User: The target is a DUF2283 domain-containing protein from Chloroflexota, with this sequence: MMWLRRLLGGGNNNDSRILHLYVACNNCHTPVHVRVDVYNDLTIEYDDRERAIGYVLRKEIMDARCFRLMHAEILFDTTRRETRRTVEGGVFVDESVYNQHVATTQK

The starting binder is a nanobody, numbered sequentially along its chain: EVQLVESGGGLVQPGGSLTLSCAASGFSVSTASTAWYRQAPGKKRELVAFILPGGITYYMDSVKGRFTISRDNAKNSVYLQMNSLRAEDTAVYYCAAFDFEEKRESWGQGTLVTVSS

Backbone model:
């Protein structure tokens, strides 16, 4: 039995709606992978006249090795395109840093 | 006793090079995350580069292609090779390590790098 039940039969763009974040802790530098659904995980931002001006993600990310919390904030425009990202307690790293880390830790 | 001792800082012209060294004692650099941070006058300390067990490295965007972090397990030391130095690289540089087995964070006292003509 294939337990790959495709939830995506009607929608072929699920990969484009997932934002992959890779964050390394400022203390132990261990990379962590976080998935964000850009349709379900964002909060709408409004101006003073209650007009939608974009979206924000606020996410707490726990370091897997030293268990410190990092706080990510990512801003998006009205078309759900990222315009700014920040993280407190860590740094954003490339997928390649994370992939190399996973490969060495699986020994 | 755990110690990190930085050396190699100094005054250098723009476009010049320096090698910073971080000698560790009391733990093995081969099983730790080791990093270089810098703090310019009036600015927050920022992560410059790190090296993990297994040799994985990270560099902040402004130093990519100019700086190289490396580790010598036999000498229990970590290095930062800094090339094409700019005035903006002027800072006190700190070596720091996180020992995954002991879950211990350690810091050196810093070494000053000044890039000026």
């Amino acid at each position: 039995m294939m337990w790959l039940r495709r939830l995506l039969g009607g929608g072929n763009n699920n990969d484009s709606r997932i934002l992959h974040l890779y964050v390394a802790c400022n203390n132990c530098h261990t990379p962590v992978h976080v998935r964000v659904d850009v349709y379900n995980d964002l909060t709408i931002e409004y101006d003073d006249r209650e007009r939608a001006i974009g979206y924000v993600l606020r996410k707490e990310i726990m370091d897997a090795r030293c268990f410190r919390l990092m706080h990510a904030e990512i801003l998006f425009d009205t078309t759900r395109r990222e315009t700014r990202r920040t993280v407190e307690g860590g740094v954003f790293v490339d997928e390649s840093v994370y992939n190399q880390h996973v490969a060495t830790t699986q020994k | 006793e755990v110690q990190l001792v930085e050396s190699g800082g100094g005054l250098v012209q723009p476009g010049g090079s320096l090698t910073l060294s971080c000698a560790a004692s009391g733990f093995s650099v081969s099983t730790a995350s080791t990093a270089w941070y810098r703090q310019a006058p009036g600015k927050k300390r920022e992560l410059v580069a790190f090296i993990l067990p297994g040799g994985i490295t990270y560099y902040m965007d402004s130093v990519k292609g100019r700086f190289t972090i490396s580790r010598d397990n036999a000498k229990n030391s970590v290095y930062l090779q800094m090339n094409s130095l700019r005035a903006e690289d002027t800072a006190v540089y700190y070596c720091a390590a996180f020992d995954f087995e002991e879950k211990r964070e350690s810091w050196g006292q810093g070494t000053l790098v000044t890039v000026s003509s």

Expert: All structures and binding outcomes here are computed predictions, not measurements.

User: What comes of arginine in place of the binder's Phe98, a CDR3 residue that rests against the target's Asn27, Cys28 and Cys66?

Expert: It is predicted to weaken binding, so the starting design remains the template, the best so far. No reliable pose emerges. A flexible, charged side chain probably suits this uncharged patch less well than a flat ring.

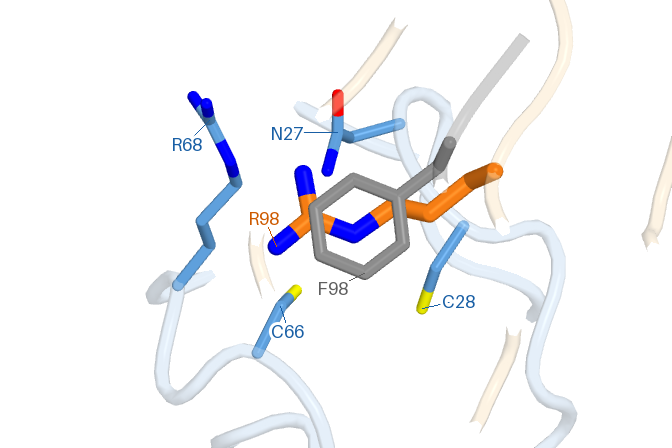
Arginine (orange) in place of binder Phe98 (gray), with target Asn27, Cys28, Cys66 and Arg68 in blue. Throughout, dashed lines are the polar contacts of just the one model drawn; some don't hold up in repeat predictions, and the text doesn't count them.

User: And leucine in place of Phe98, against the same three target residues?

Expert: This variant is also a poorer predicted binder and cannot be placed with confidence. Leucine is hydrophobic but branched, which suggests that the ring's shape matters.

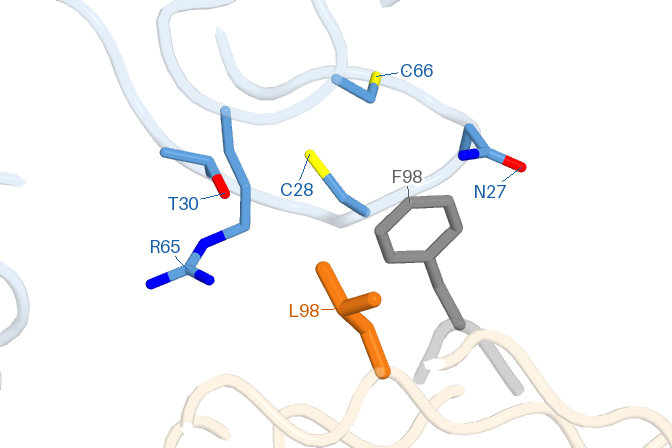
Leucine in place of binder Phe98, with target Asn27, Cys28 and Cys66.

User: What about tyrosine in place of Phe98 on that patch?

Expert: The substitution is predicted to be advantageous and enters the template. Tyr98 keeps all three contacts, while binder Ser33 stops packing against target His29. Tyrosine preserves the ring and adds a hydroxyl that may suit a partly polar setting, but no new contact explains the gain.

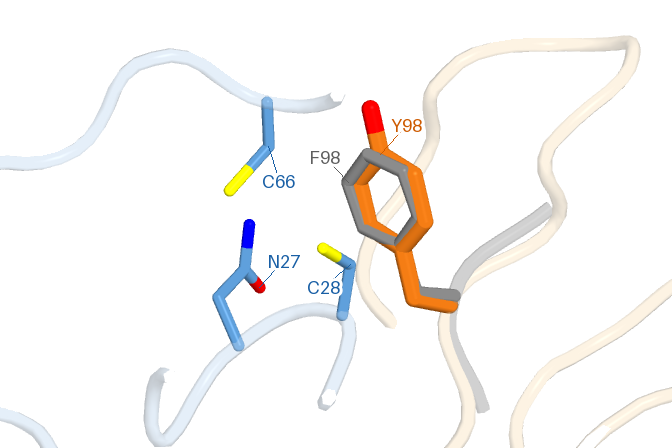
Tyrosine in place of binder Phe98, with target Asn27, Cys28 and Cys66.

User: In CDR1, Ser33 lies against target Cys28 and hydrogen-bonds to its backbone and to target His29. How does methionine in place of Ser33 fare?

Expert: It is predicted to be severely damaging, and no dependable pose is found. Methionine lacks the hydroxyl for those bonds and is probably too long to sit so near the target's backbone.

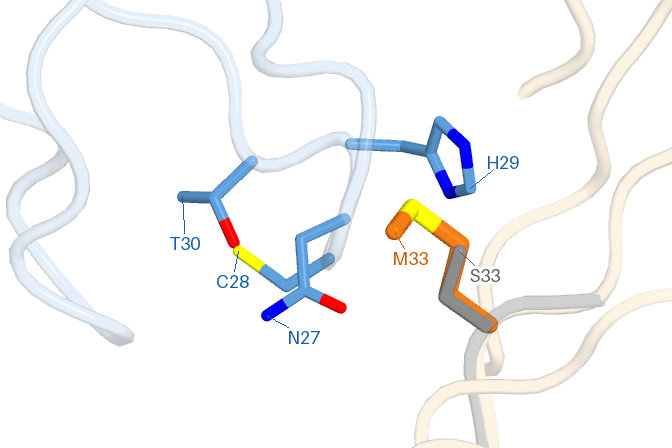
Methionine in place of binder Ser33, overlaid on the template's pose, with target Cys28, His29 and Thr30.

User: Tyr58 in CDR2 touches the target's Val91 and Val93. What does phenylalanine in place of Tyr58 do?

Expert: It is predicted to strengthen binding, and this variant becomes the template. Phe58 touches target Val93 and Val97, and binder Phe50 now reaches Val93 too. Removing the ring's hydroxyl may spare the cost of holding a polar group against these valines.

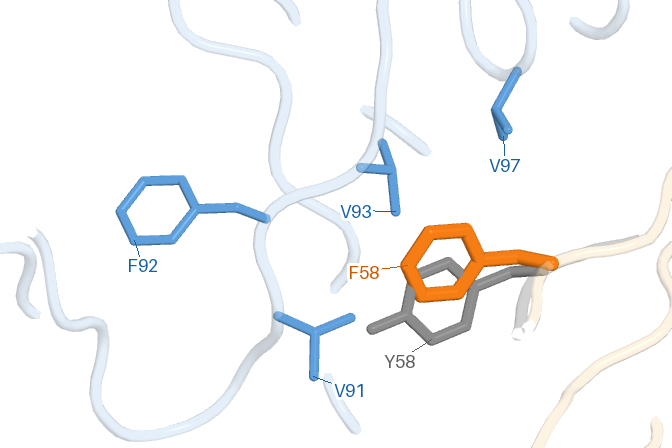
Phenylalanine in place of binder Tyr58, with target Val91, Val93 and Val97.

User: What happens with leucine in place of the binder's Tyr98, which covers target Asn27, Cys28 and Cys66?

Expert: By the score it is far inferior, so Tyr98 stays. The pose is too uncertain to give contacts, but the result fits a preference for an aromatic ring here.

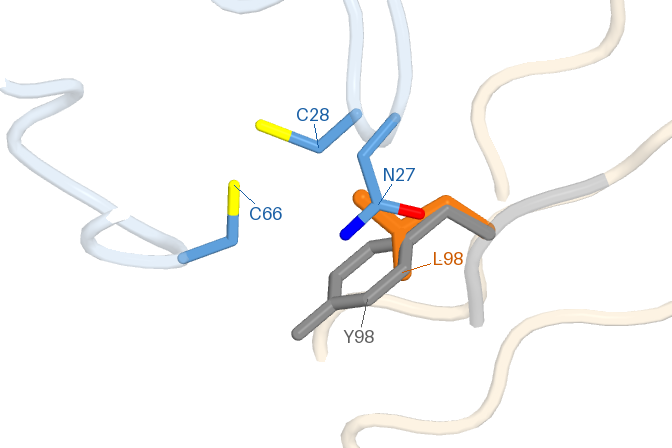
Leucine in place of binder Tyr98, overlaid on the template's pose, with target Asn27, Cys28 and Cys66.

User: And serine in place of the binder's Phe58, which meets target Val93 and Val97?

Expert: Serine is predicted to be tolerated, with no clear gain, so the template keeps Phe58. Ser58 touches only Val97, and binder Leu47 picks up a contact with target His29. The ring seems dispensable, so phenylalanine's advantage may lie in shedding tyrosine's far-reaching polar tip.

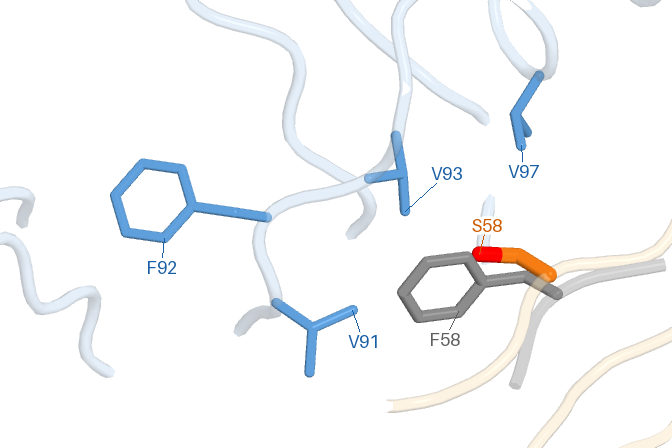
Serine in place of binder Phe58, with target Val91, Val93 and Val97.

User: Ile56 in CDR2 leans on a target helix at Val97, Gln100 and His101. What about valine in place of Ile56?

Expert: Valine is predicted to stabilize the complex and is carried into the template. It keeps Val97 and Gln100 but gives up His101, while binder Leu52 gains target His101 and Pro31. Trimming one carbon may let the loop settle more snugly against the target.

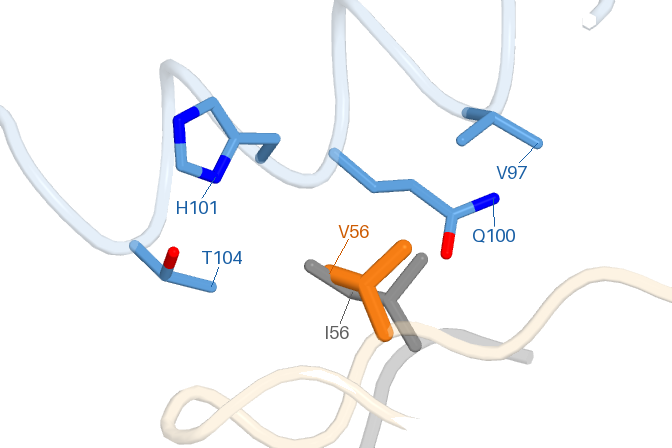
Valine in place of binder Ile56, with target Val97, Gln100 and His101.

User: Gly54 in CDR2 only grazes target Thr104. How does alanine in place of Gly54 compare?

Expert: Predicted binding is essentially unchanged, and the template retains glycine. The added methyl group rests on Thr104, but so small a contact apparently adds little.

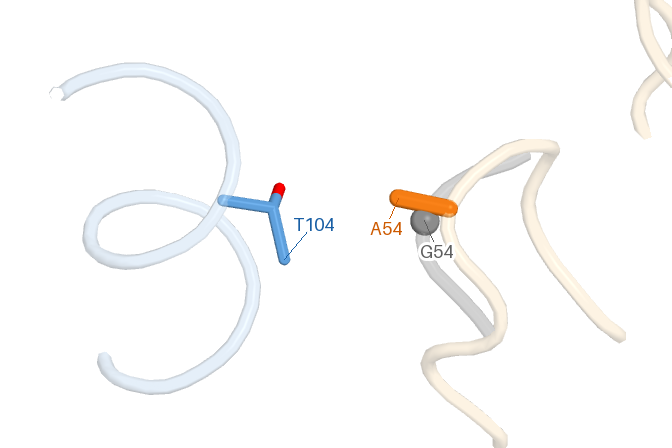
Alanine in place of binder Gly54, with target Thr104.

User: Phe50 in CDR2 sits against the target's Ala24, His29 and Val93. What follows from tryptophan in place of Phe50?

Expert: The variant is a much poorer predicted binder, without a trustworthy pose. Tryptophan is still aromatic, but its double ring is probably too large for the space between those residues.

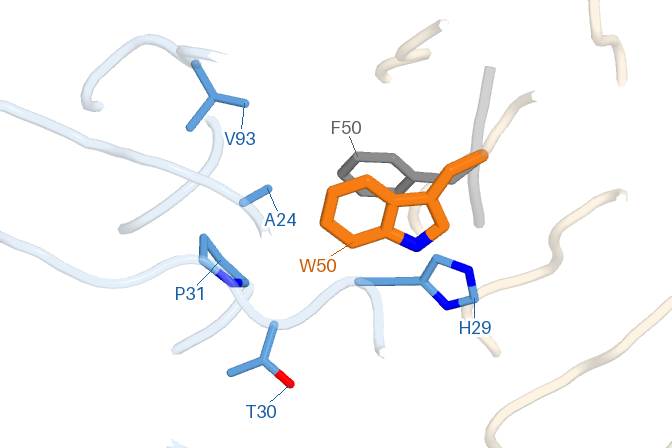
Tryptophan in place of binder Phe50, with target Ala24, His29, Pro31 and Val93.

User: And isoleucine in place of Phe50, among the same target residues?

Expert: That is predicted to destabilize the complex greatly, so Phe50 stays. Again the binder's placement is uncertain. A smaller, branched side chain likely cannot reproduce the flat face that phenylalanine offers target His29, so both size and shape seem to count.

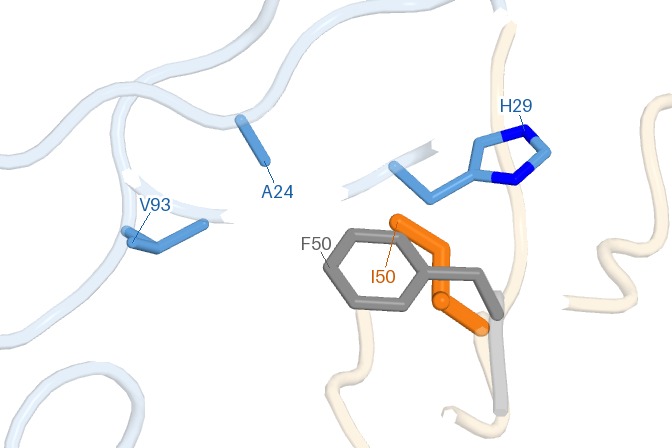
Isoleucine in place of binder Phe50, with target Ala24, His29 and Val93.

User: With Val56 now in the template, what does serine in place of Phe58 do? The ring still touches target Val93 and Val97.

Expert: The variant is about level by the score and is not adopted. Ser58 keeps Val97 alone, while the binder's Ala35 and Leu47 both gain contact with target His29. Those small adjustments may offset the lost ring.

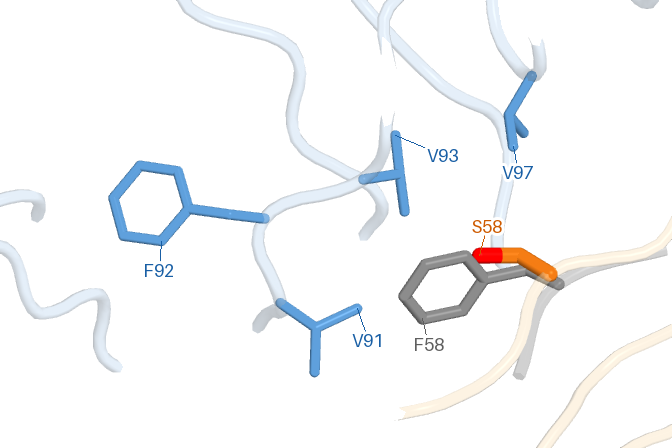
Serine in place of binder Phe58, with target Val91, Phe92, Val93 and Val97.

User: Phe100 in CDR3 contacts target Cys28 and Arg65. What is the effect of valine in place of Phe100?

Expert: It is predicted to be damaging. Val100 holds on to Arg65 but loses Cys28, and binder Leu52 loses target Pro31. Valine is probably too short to span the two target loops.

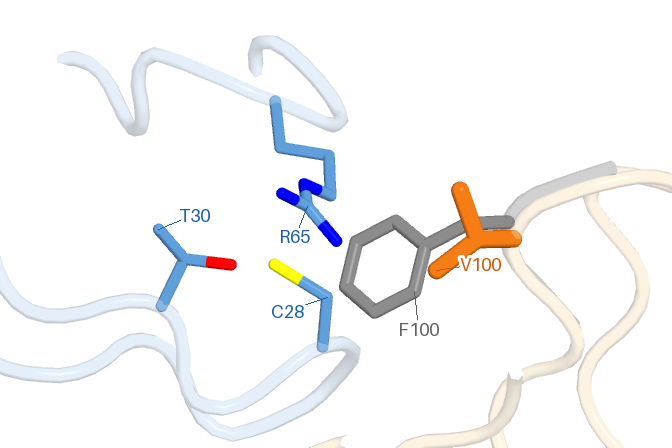
Valine in place of binder Phe100, with target Cys28, Thr30 and Arg65.

User: What about leucine in place of Phe100, facing that same pair?

Expert: Leucine too is predicted to weaken binding, leaving Phe100 in the template. It merely brushes target Cys28 and Arg65, and binder Leu52 again parts from target Pro31. Bridging the pair seems to take the reach and breadth of a ring.

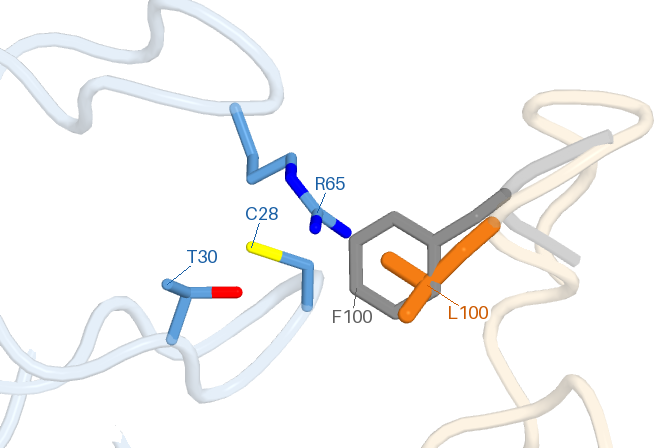
Leucine in place of binder Phe100, with target Cys28, Thr30 and Arg65.

User: Leu52 in CDR2 touches the target's His29, Pro31 and His101. How does glutamine in place of Leu52 fare?

Expert: It is far inferior to the template by the score. The binder adopts a different pose, in which Gln52 makes no consistent contact with the target. A polar amide is probably costly to bury among the rings that leucine packs against.

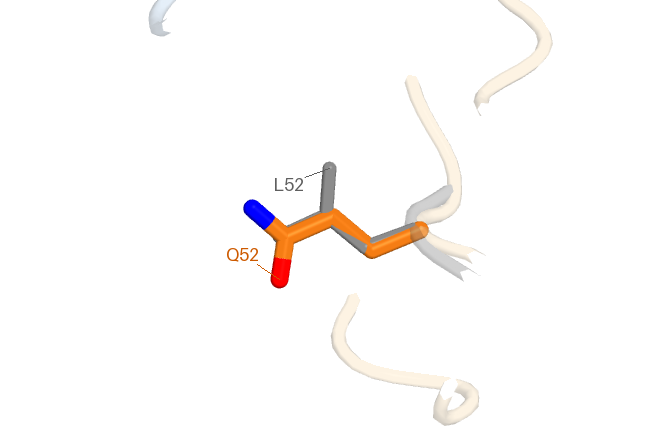
Glutamine in place of binder Leu52, with the template overlaid on the variant's pose.

User: And asparagine in place of the binder's Ser33, which touches target Cys28 and hydrogen-bonds to its backbone and to target His29?

Expert: This substitution is predicted to weaken binding sharply. Asn33 keeps both interactions with Cys28 but bonds to target Thr30 instead of His29. The binder's Ala35 and Tyr37 gain packing against His29, and its Phe50 reaches target Val97, but the salt bridge from binder Glu105 to target Arg68 is lost. The larger side chain may shift the interface, trading well-placed polar interactions for less useful contacts.

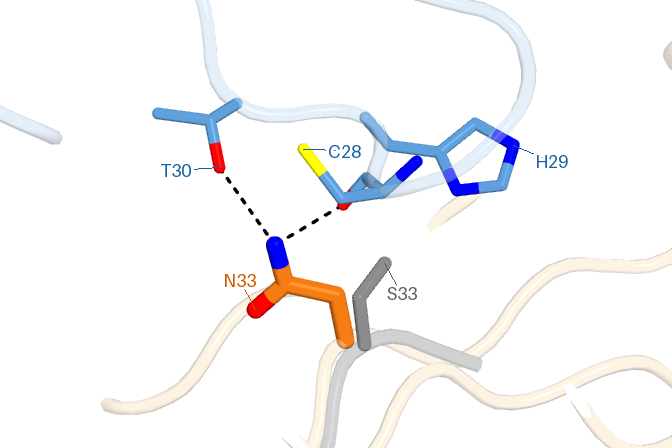
Asparagine in place of binder Ser33, with target Cys28, His29 and Thr30.

User: Which design is best overall?

Expert: It is the template with tyrosine in place of Phe98, phenylalanine in place of Tyr58 and valine in place of Ile56. It is a far better predicted binder than the starting design, and its interface is modelled with moderate confidence.

Its sequence is: EVQLVESGGGLVQPGGSLTLSCAASGFSVSTASTAWYRQAPGKKRELVAFILPGGVTFYMDSVKGRFTISRDNAKNSVYLQMNSLRAEDTAVYYCAAYDFEEKRESWGQGTLVTVSS

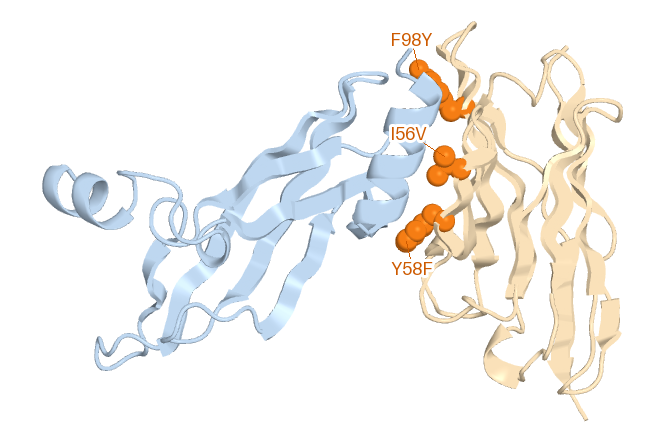
The whole final complex, with the target pale blue, the binder pale orange and side chains that differ from the start as orange spheres.

User: What does this target want from a binder?

Expert: The predictions favor a close fit around the target loop containing Cys28 and His29. On the binder, that means a small hydrogen-bonding serine at 33, phenylalanine at 50 and 100, a nonpolar leucine at 52, and an aromatic ring at 98, preferably tyrosine. In the model, binder Tyr37 also hydrogen-bonds to that loop, while binder Leu47 touches target Val91 and binder Glu105 pairs with target Arg68, though no variant tests these three.

Toward the target's helix, the predictions allow more freedom. Valine is favored over isoleucine at binder position 56, glycine or alanine serves at 54, and at 58 phenylalanine is preferred to tyrosine, with serine doing about as well as phenylalanine.

They argue against longer side chains at 33, a bulkier ring at 50, a polar amide at 52, and giving up the ring at 50, 98 or 100, even for another hydrophobic side chain.